# Fitting a minibinder to molybdenum cofactor biosynthesis protein B

How does a small protein grip a surface that is partly oily and partly charged? Nonpolar side chains must fit closely, while charged ones need partners that repay the loss of surrounding water. Our target, molybdenum cofactor biosynthesis protein B from Gammaproteobacteria, poses this problem to an 84-residue minibinder. All structures and shifts in binding here come from computation, not experiment.

Target: MSKASDTARSLRVAVLTYSNRRTRADDSTGDLIRAQLLAAGHRIGASAIRHGDAPLMREFLHGWLADPAIDVVISNGGTGITDCMPEAAAPLIGHDIPGFAALFQVLSLQEIGSSGMLSRASAGLAGGKLLFLLPGSENGSRLAMQRLVIPQLDSTTRPCSLAGLLVDE

Starting binder: RLSADDPYFVLYAENPRLGKGVGAAVFPDPDSPEFLRAVRALFDYAEENNLDELEIRRLPVSEDPDSPEARRLEELFRRLLERR

Modelled complex:
């Protein structure tokens, strides 16, 4: 288990919006994610709005996960039961983080009841980097960012954090 | 206008290879509509101009709100937001 750090670490984050209808003018969920990351002291190293099937999205995610300038990838959208982003990401993940999905469902149950069951939000380690798949809705992504992602990207979070799993090479 | 007690933050994007950069003075409150607008505006500008990454830089705290640095920061913020 990685120990908490005494010093906050600024991470370089790539942000993906999975959508076939949003543009930069109306990417409100992506804007919220970027603002939360910046306010927490992280950097936005890349952003995109993309749509496609699982093979196409896997190739896209692999490009960012292979980029040495990127520490974390956060995607929003495409996480419903029949959507493709979980299947796109699954082959790239070496270690699943099932605690993320479990905690998100607890929080989601409190907000929208049993409808929270329909989201497949998840997280994993991929090639020494973190990958988060978040809902496309503002409320769902705000919940995940504020309660789970931001605290766990803070290397000073006690007793430990996901940021502690990232090796700075 | 910044005060002596306020943290000075610059939302900043640059491309050192091109010698270009731009920033805005902003308090980084993710629930603030002003901050969200500044992030969006600066990100749009950065993409249009091939500026690399977006970050917030903390300015040195010499903390005099009447200092030349504080006044330049206020001016920079005003100009940047009006460009969009």

The target offers a helix bearing Arg34, Ala35, Leu38 and Ala39, with Arg12, Arg24 and Arg43 nearby. Below, residues are the binder's unless assigned to the target. Each design modifies the running best, initially the starting binder.

## Phe43Asp/Asp44Glu/Glu53Asp

Q: What does Phe43Asp/Asp44Glu/Glu53Asp do across the first helix and third strand?

A: It is predicted to weaken binding, and is dropped. Originally, Phe43 lies against target Arg24, Arg34 and Ser47, Asp44 forms a salt bridge with target Arg24, and Glu53 pairs with target Arg12 and Arg43. The variant has no reliable placement, and no single change can be blamed.

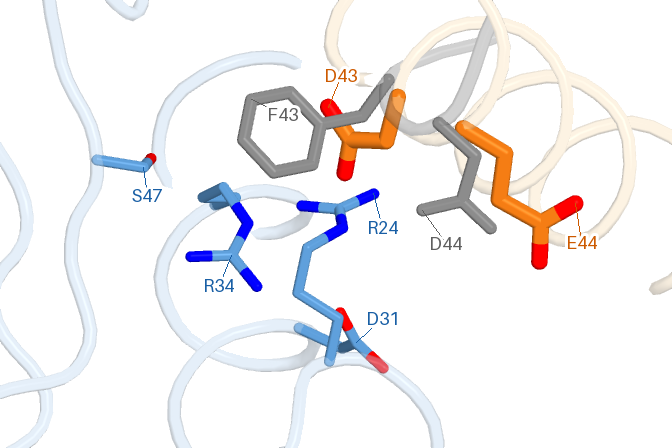
Phe43Asp and Asp44Glu overlaid on the earlier pose near target Arg24, Asp31, Arg34 and Ser47, with old side chains gray, new ones orange and target residues blue. Each close-up shows one of several predicted models, with close polar atoms joined by dashes; some don't hold up in repeat predictions, and the text doesn't count them.

## Phe43Thr

Q: How does Phe43Thr fare in the first helix?

A: Predicted binding is much stronger, making this the running best. Threonine gives up the ring's contacts with target Arg24 and Ser47, but stays against target Arg34 and now hydrogen-bonds to it. A small, neutral hydroxyl-bearing side chain probably suits this polar patch better. Phe35 also loses touch with target Ala39.

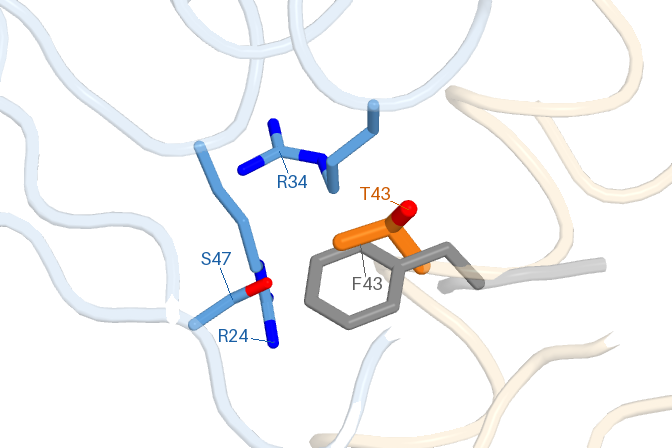
Phe43Thr with target Arg24, Arg34 and Ser47.

## Asp31Glu

Q: What comes of lengthening a loop acid with Asp31Glu?

A: Computed binding is about the same, so the change is not kept. Aspartate only grazes target Gln36, Arg142 and Gln146, whereas glutamate reaches a salt bridge with that arginine and a hydrogen bond with that last glutamine. However, Pro28 leaves target Ala39 and Glu53 loses target Arg12, perhaps cancelling the gain.

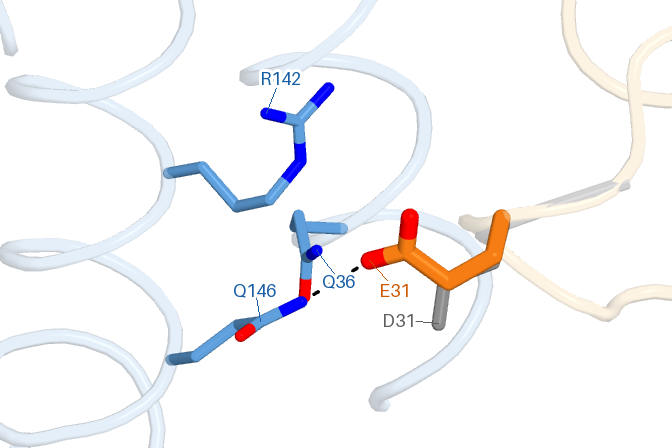
Asp31Glu with target Gln36, Arg142 and Gln146.

## Glu53Leu

Q: What happens when Glu53Leu removes a charge from the third strand?

A: Computed binding goes down, and Glu53 stays. Leucine still rests against target Arg43 but cannot form salt bridges, which suggests that the charge matters here. Leu54 also loses target Leu38, and Pro28 loses target Ala39.

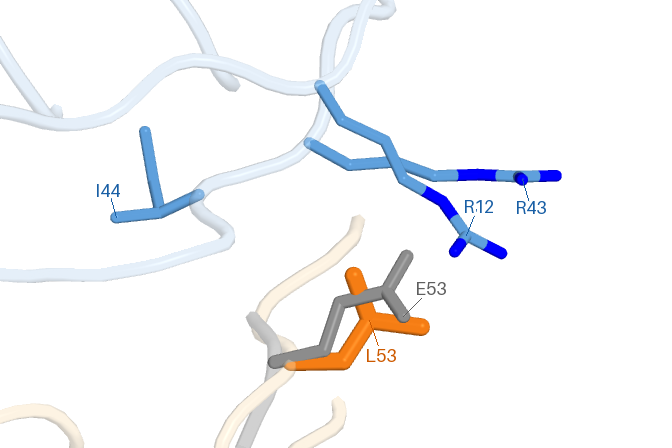
Glu53Leu with target Arg12, Arg43 and Ile44.

## Leu11Phe

Q: How does the first strand respond to Leu11Phe?

A: The change is predicted to weaken binding greatly and is discarded. Leucine meets target Leu38 in a nonpolar contact, while phenylalanine finds no lasting partner, and Pro28 slips off target Ala39. The flat, rigid ring may fit poorly where a branched chain sits.

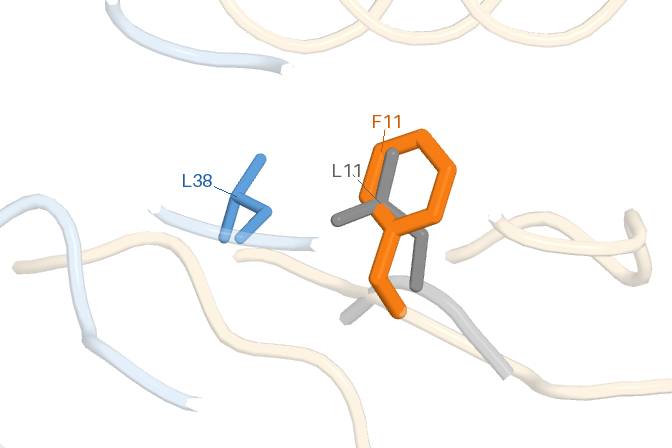
Leu11Phe with target Leu38.

## Phe35Asn

Q: What follows from Phe35Asn in the first helix?

A: Predicted binding is far weaker, so Phe35 remains. Its ring covers target Ala35, and with asparagine the binder has no dependable pose. A small polar amide is probably a poor cover for an alanine's methyl group.

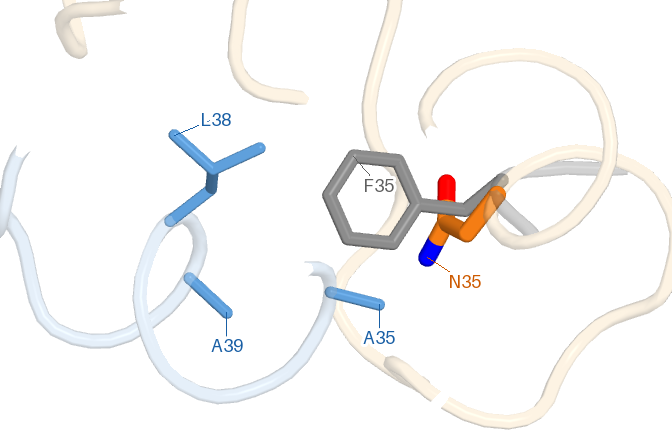
Phe35Asn with target Ala35, Leu38 and Ala39.

## Leu11Trp

Q: And Leu11Trp, back in the first strand?

A: Computed binding drops sharply, and the running best stands. Tryptophan fails to hold leucine's contact with target Leu38, and the bridge from Glu53 to target Arg12 disappears. Both aromatics are hydrophobic, so shape or size is the likely problem.

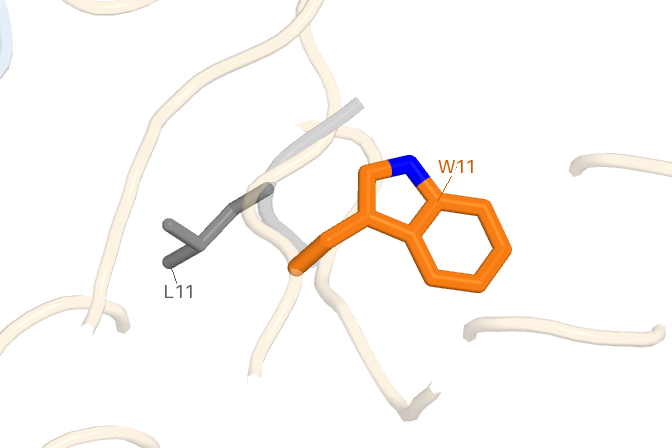
Leu11Trp, with the old binder overlaid on the new pose and no target residue near enough to draw.

## Phe35Val

Q: What about a small nonpolar side chain, with Phe35Val?

A: This is predicted to weaken binding greatly and is set aside. The binder no longer settles into a trustworthy position. Valine, like asparagine, may be too small to replace the ring over target Ala35.

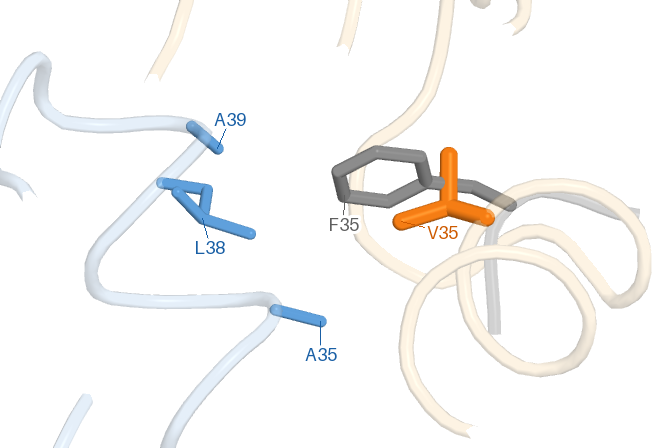
Phe35Val with target Ala35, Leu38 and Ala39.

## Val39Tyr

Q: What does Val39Tyr do one helical turn along?

A: Predicted binding is much weaker, so Val39 is retained. Valine nestles against target Ala35 and Leu38, whereas the tyrosine variant cannot be placed with confidence. Its bulk plausibly holds the two helices apart.

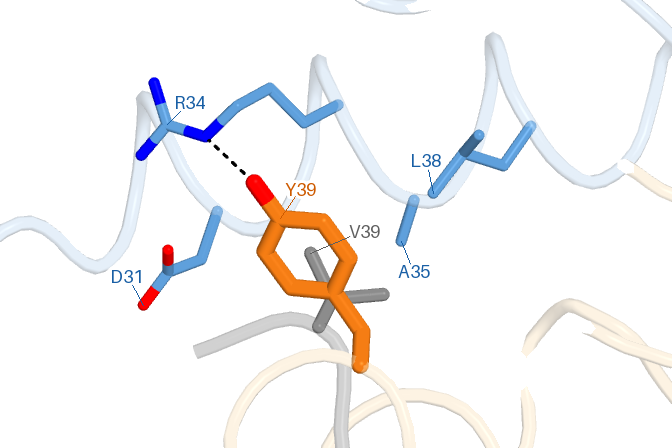
Val39Tyr with target Asp31, Arg34, Ala35 and Leu38.

## Arg58Leu/Val61Pro/Glu74Thr

Q: How does Arg58Leu/Val61Pro/Glu74Thr fare, spanning the third strand, a loop and the second helix?

A: Computed binding goes up, and all three changes enter the running best. None of these positions touches the target consistently, before or after. Elsewhere, Thr43 gains contact with target Arg24 and Pro28 loses target Ala39. The effect may act through the binder's fold, and no one change can take the credit.

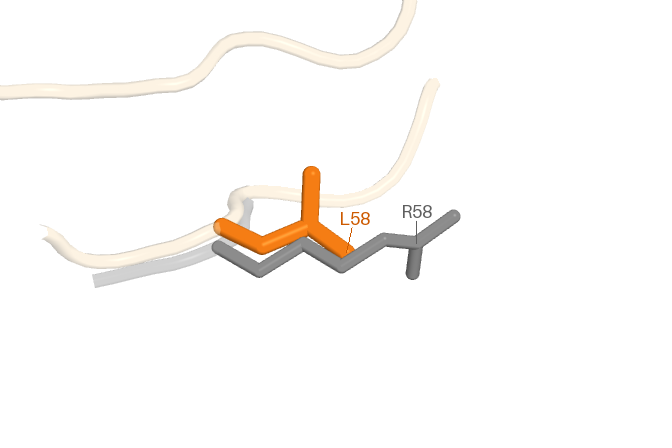
Arg58Leu, with no target residue near enough to draw.

## Asp31Glu in the new background

Q: What does the loop change Asp31Glu do now?

A: Predicted binding is far weaker, and Asp31 stays. Here aspartate hydrogen-bonds to target Gln146, while the glutamate variant lacks a credible pose. The same change was neutral earlier, so its effect seems to depend on the rest of the binder, perhaps through the loop's position.

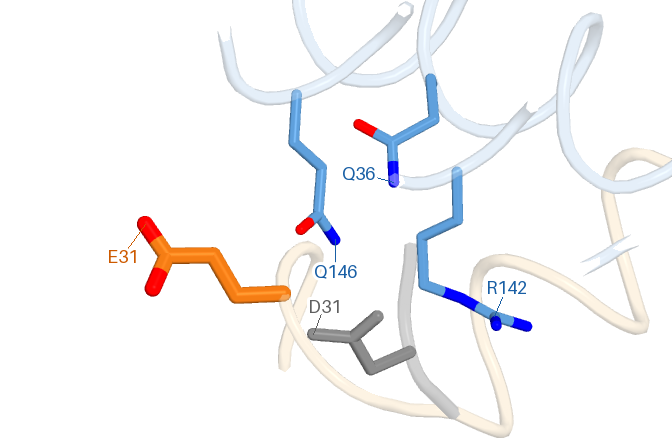
Asp31Glu overlaid on the earlier pose, with target Gln36, Arg142 and Gln146.

## Glu63Pro

Q: What comes of placing proline in a loop with Glu63Pro?

A: It is predicted to weaken binding and is not carried forward. Neither residue engages the target steadily. Glu47 takes over from Thr43 in resting against target Arg24, but that does not clearly explain the result.

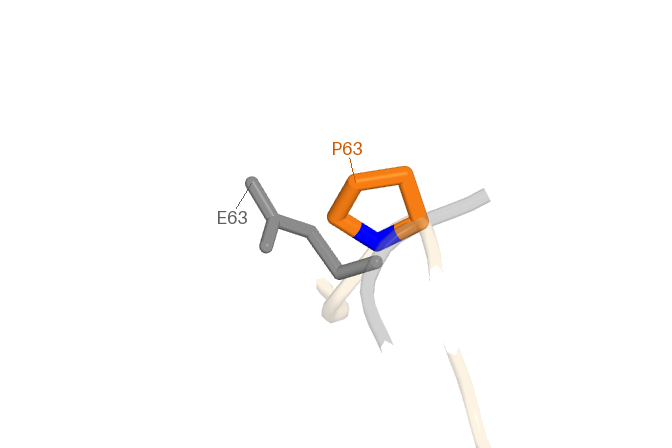
Glu63Pro, with the old binder overlaid on the new pose and no target residue near enough to draw.

## Phe35Leu

Q: How does Phe35Leu fare in the first helix?

A: Computed binding falls steeply, and Phe35 is kept. As with asparagine and valine, no convincing pose emerges. Nonpolar character alone seems insufficient: the broad ring may be needed to cover target Ala35 or to support the binder's own fold.

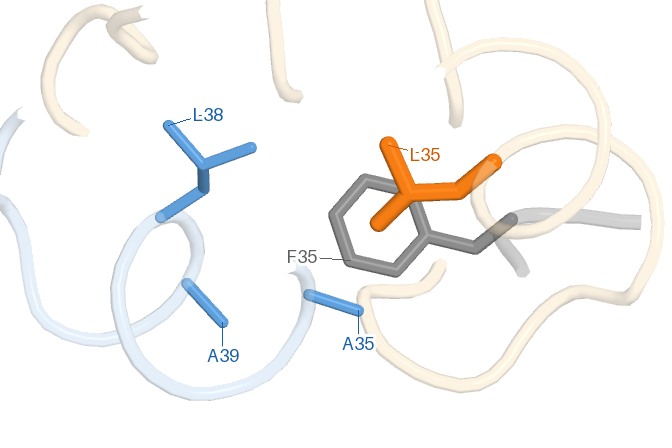
Phe35Leu with target Ala35, Leu38 and Ala39.

## Leu54Val

Q: What does Leu54Val do in the third strand?

A: Predicted binding is much weaker, so Leu54 remains. Leucine touches target Leu38 and Ile44, and its backbone hydrogen-bonds to that isoleucine's backbone. With valine, placement becomes uncertain. Valine can make the same backbone bond, so its shorter reach is the likelier cause.

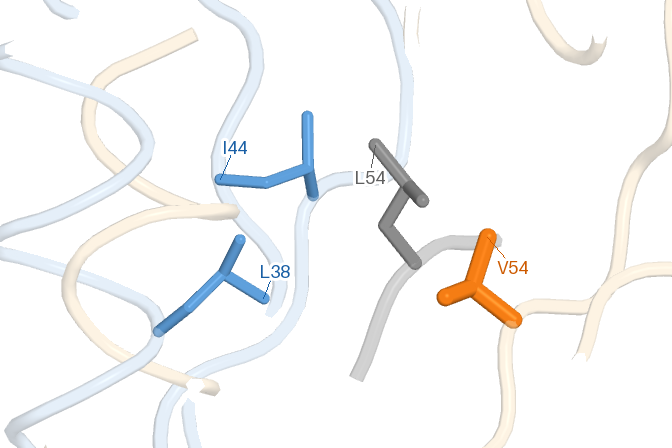
Leu54Val overlaid on the earlier pose, with target Leu38 and Ile44.

## Glu55Ala

Q: And Glu55Ala, next along that strand?

A: It is predicted to strengthen binding and joins the running best. Glutamate lies against target Arg43 without a salt bridge, and alanine keeps that contact, although Thr43 loses target Arg24. Shedding an unpaired charge may lower the cost of displacing water, but the contacts alone do not explain the gain.

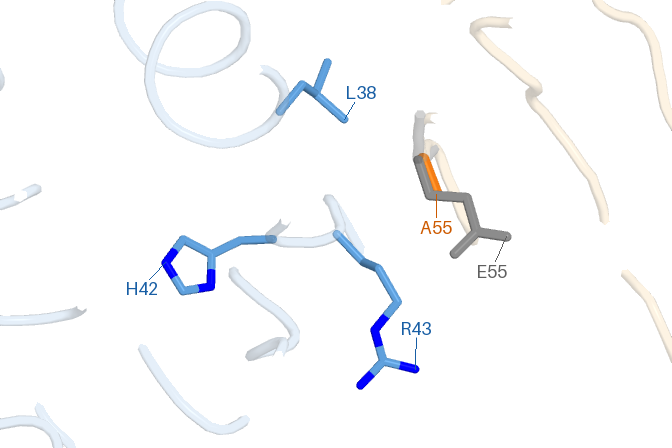
Glu55Ala with target Leu38, His42 and Arg43.

## The resulting binder

The best design overall carries Phe43Thr/Glu55Ala/Arg58Leu/Val61Pro/Glu74Thr. Its predicted binding is far stronger than the starting binder's, and its interface is modelled with confidence.

Final binder: RLSADDPYFVLYAENPRLGKGVGAAVFPDPDSPEFLRAVRALTDYAEENNLDELAIRLLPPSEDPDSPEARRLTELFRRLLERR

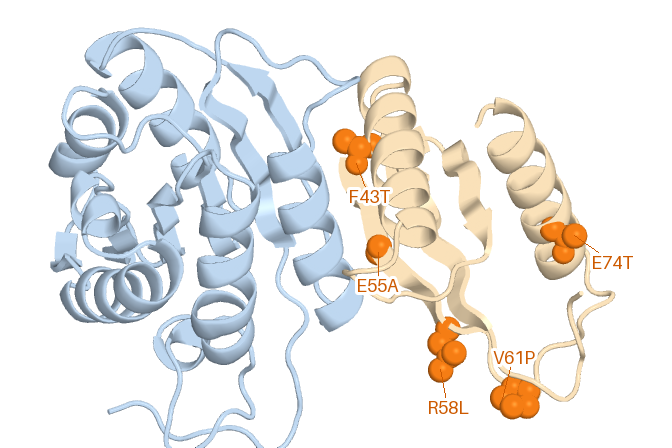
The whole final complex, with the target pale blue, the binder pale orange and side chains that differ from the start as orange spheres.

## What this target wants

The predictions favor a closely fitted nonpolar center: leucines at binder positions 11 and 54 against target Leu38, phenylalanine at 35 over target Ala35, and compact valine at 39 touching both. Ile56 and Pro30 extend this patch, though neither was varied.

Around it, they favor threonine at 43 to hydrogen-bond with target Arg34, glutamate at 53 to pair with target Arg43, and alanine at 55. The model also has Arg40, never varied, pairing with target Asp31, and the Leu54 backbone bonding to target Ile44.

They argue against aromatics at 11, tyrosine at 39, smaller side chains at 35 or 54, leucine at 53, proline at 63 and lengthening the binder's Asp31.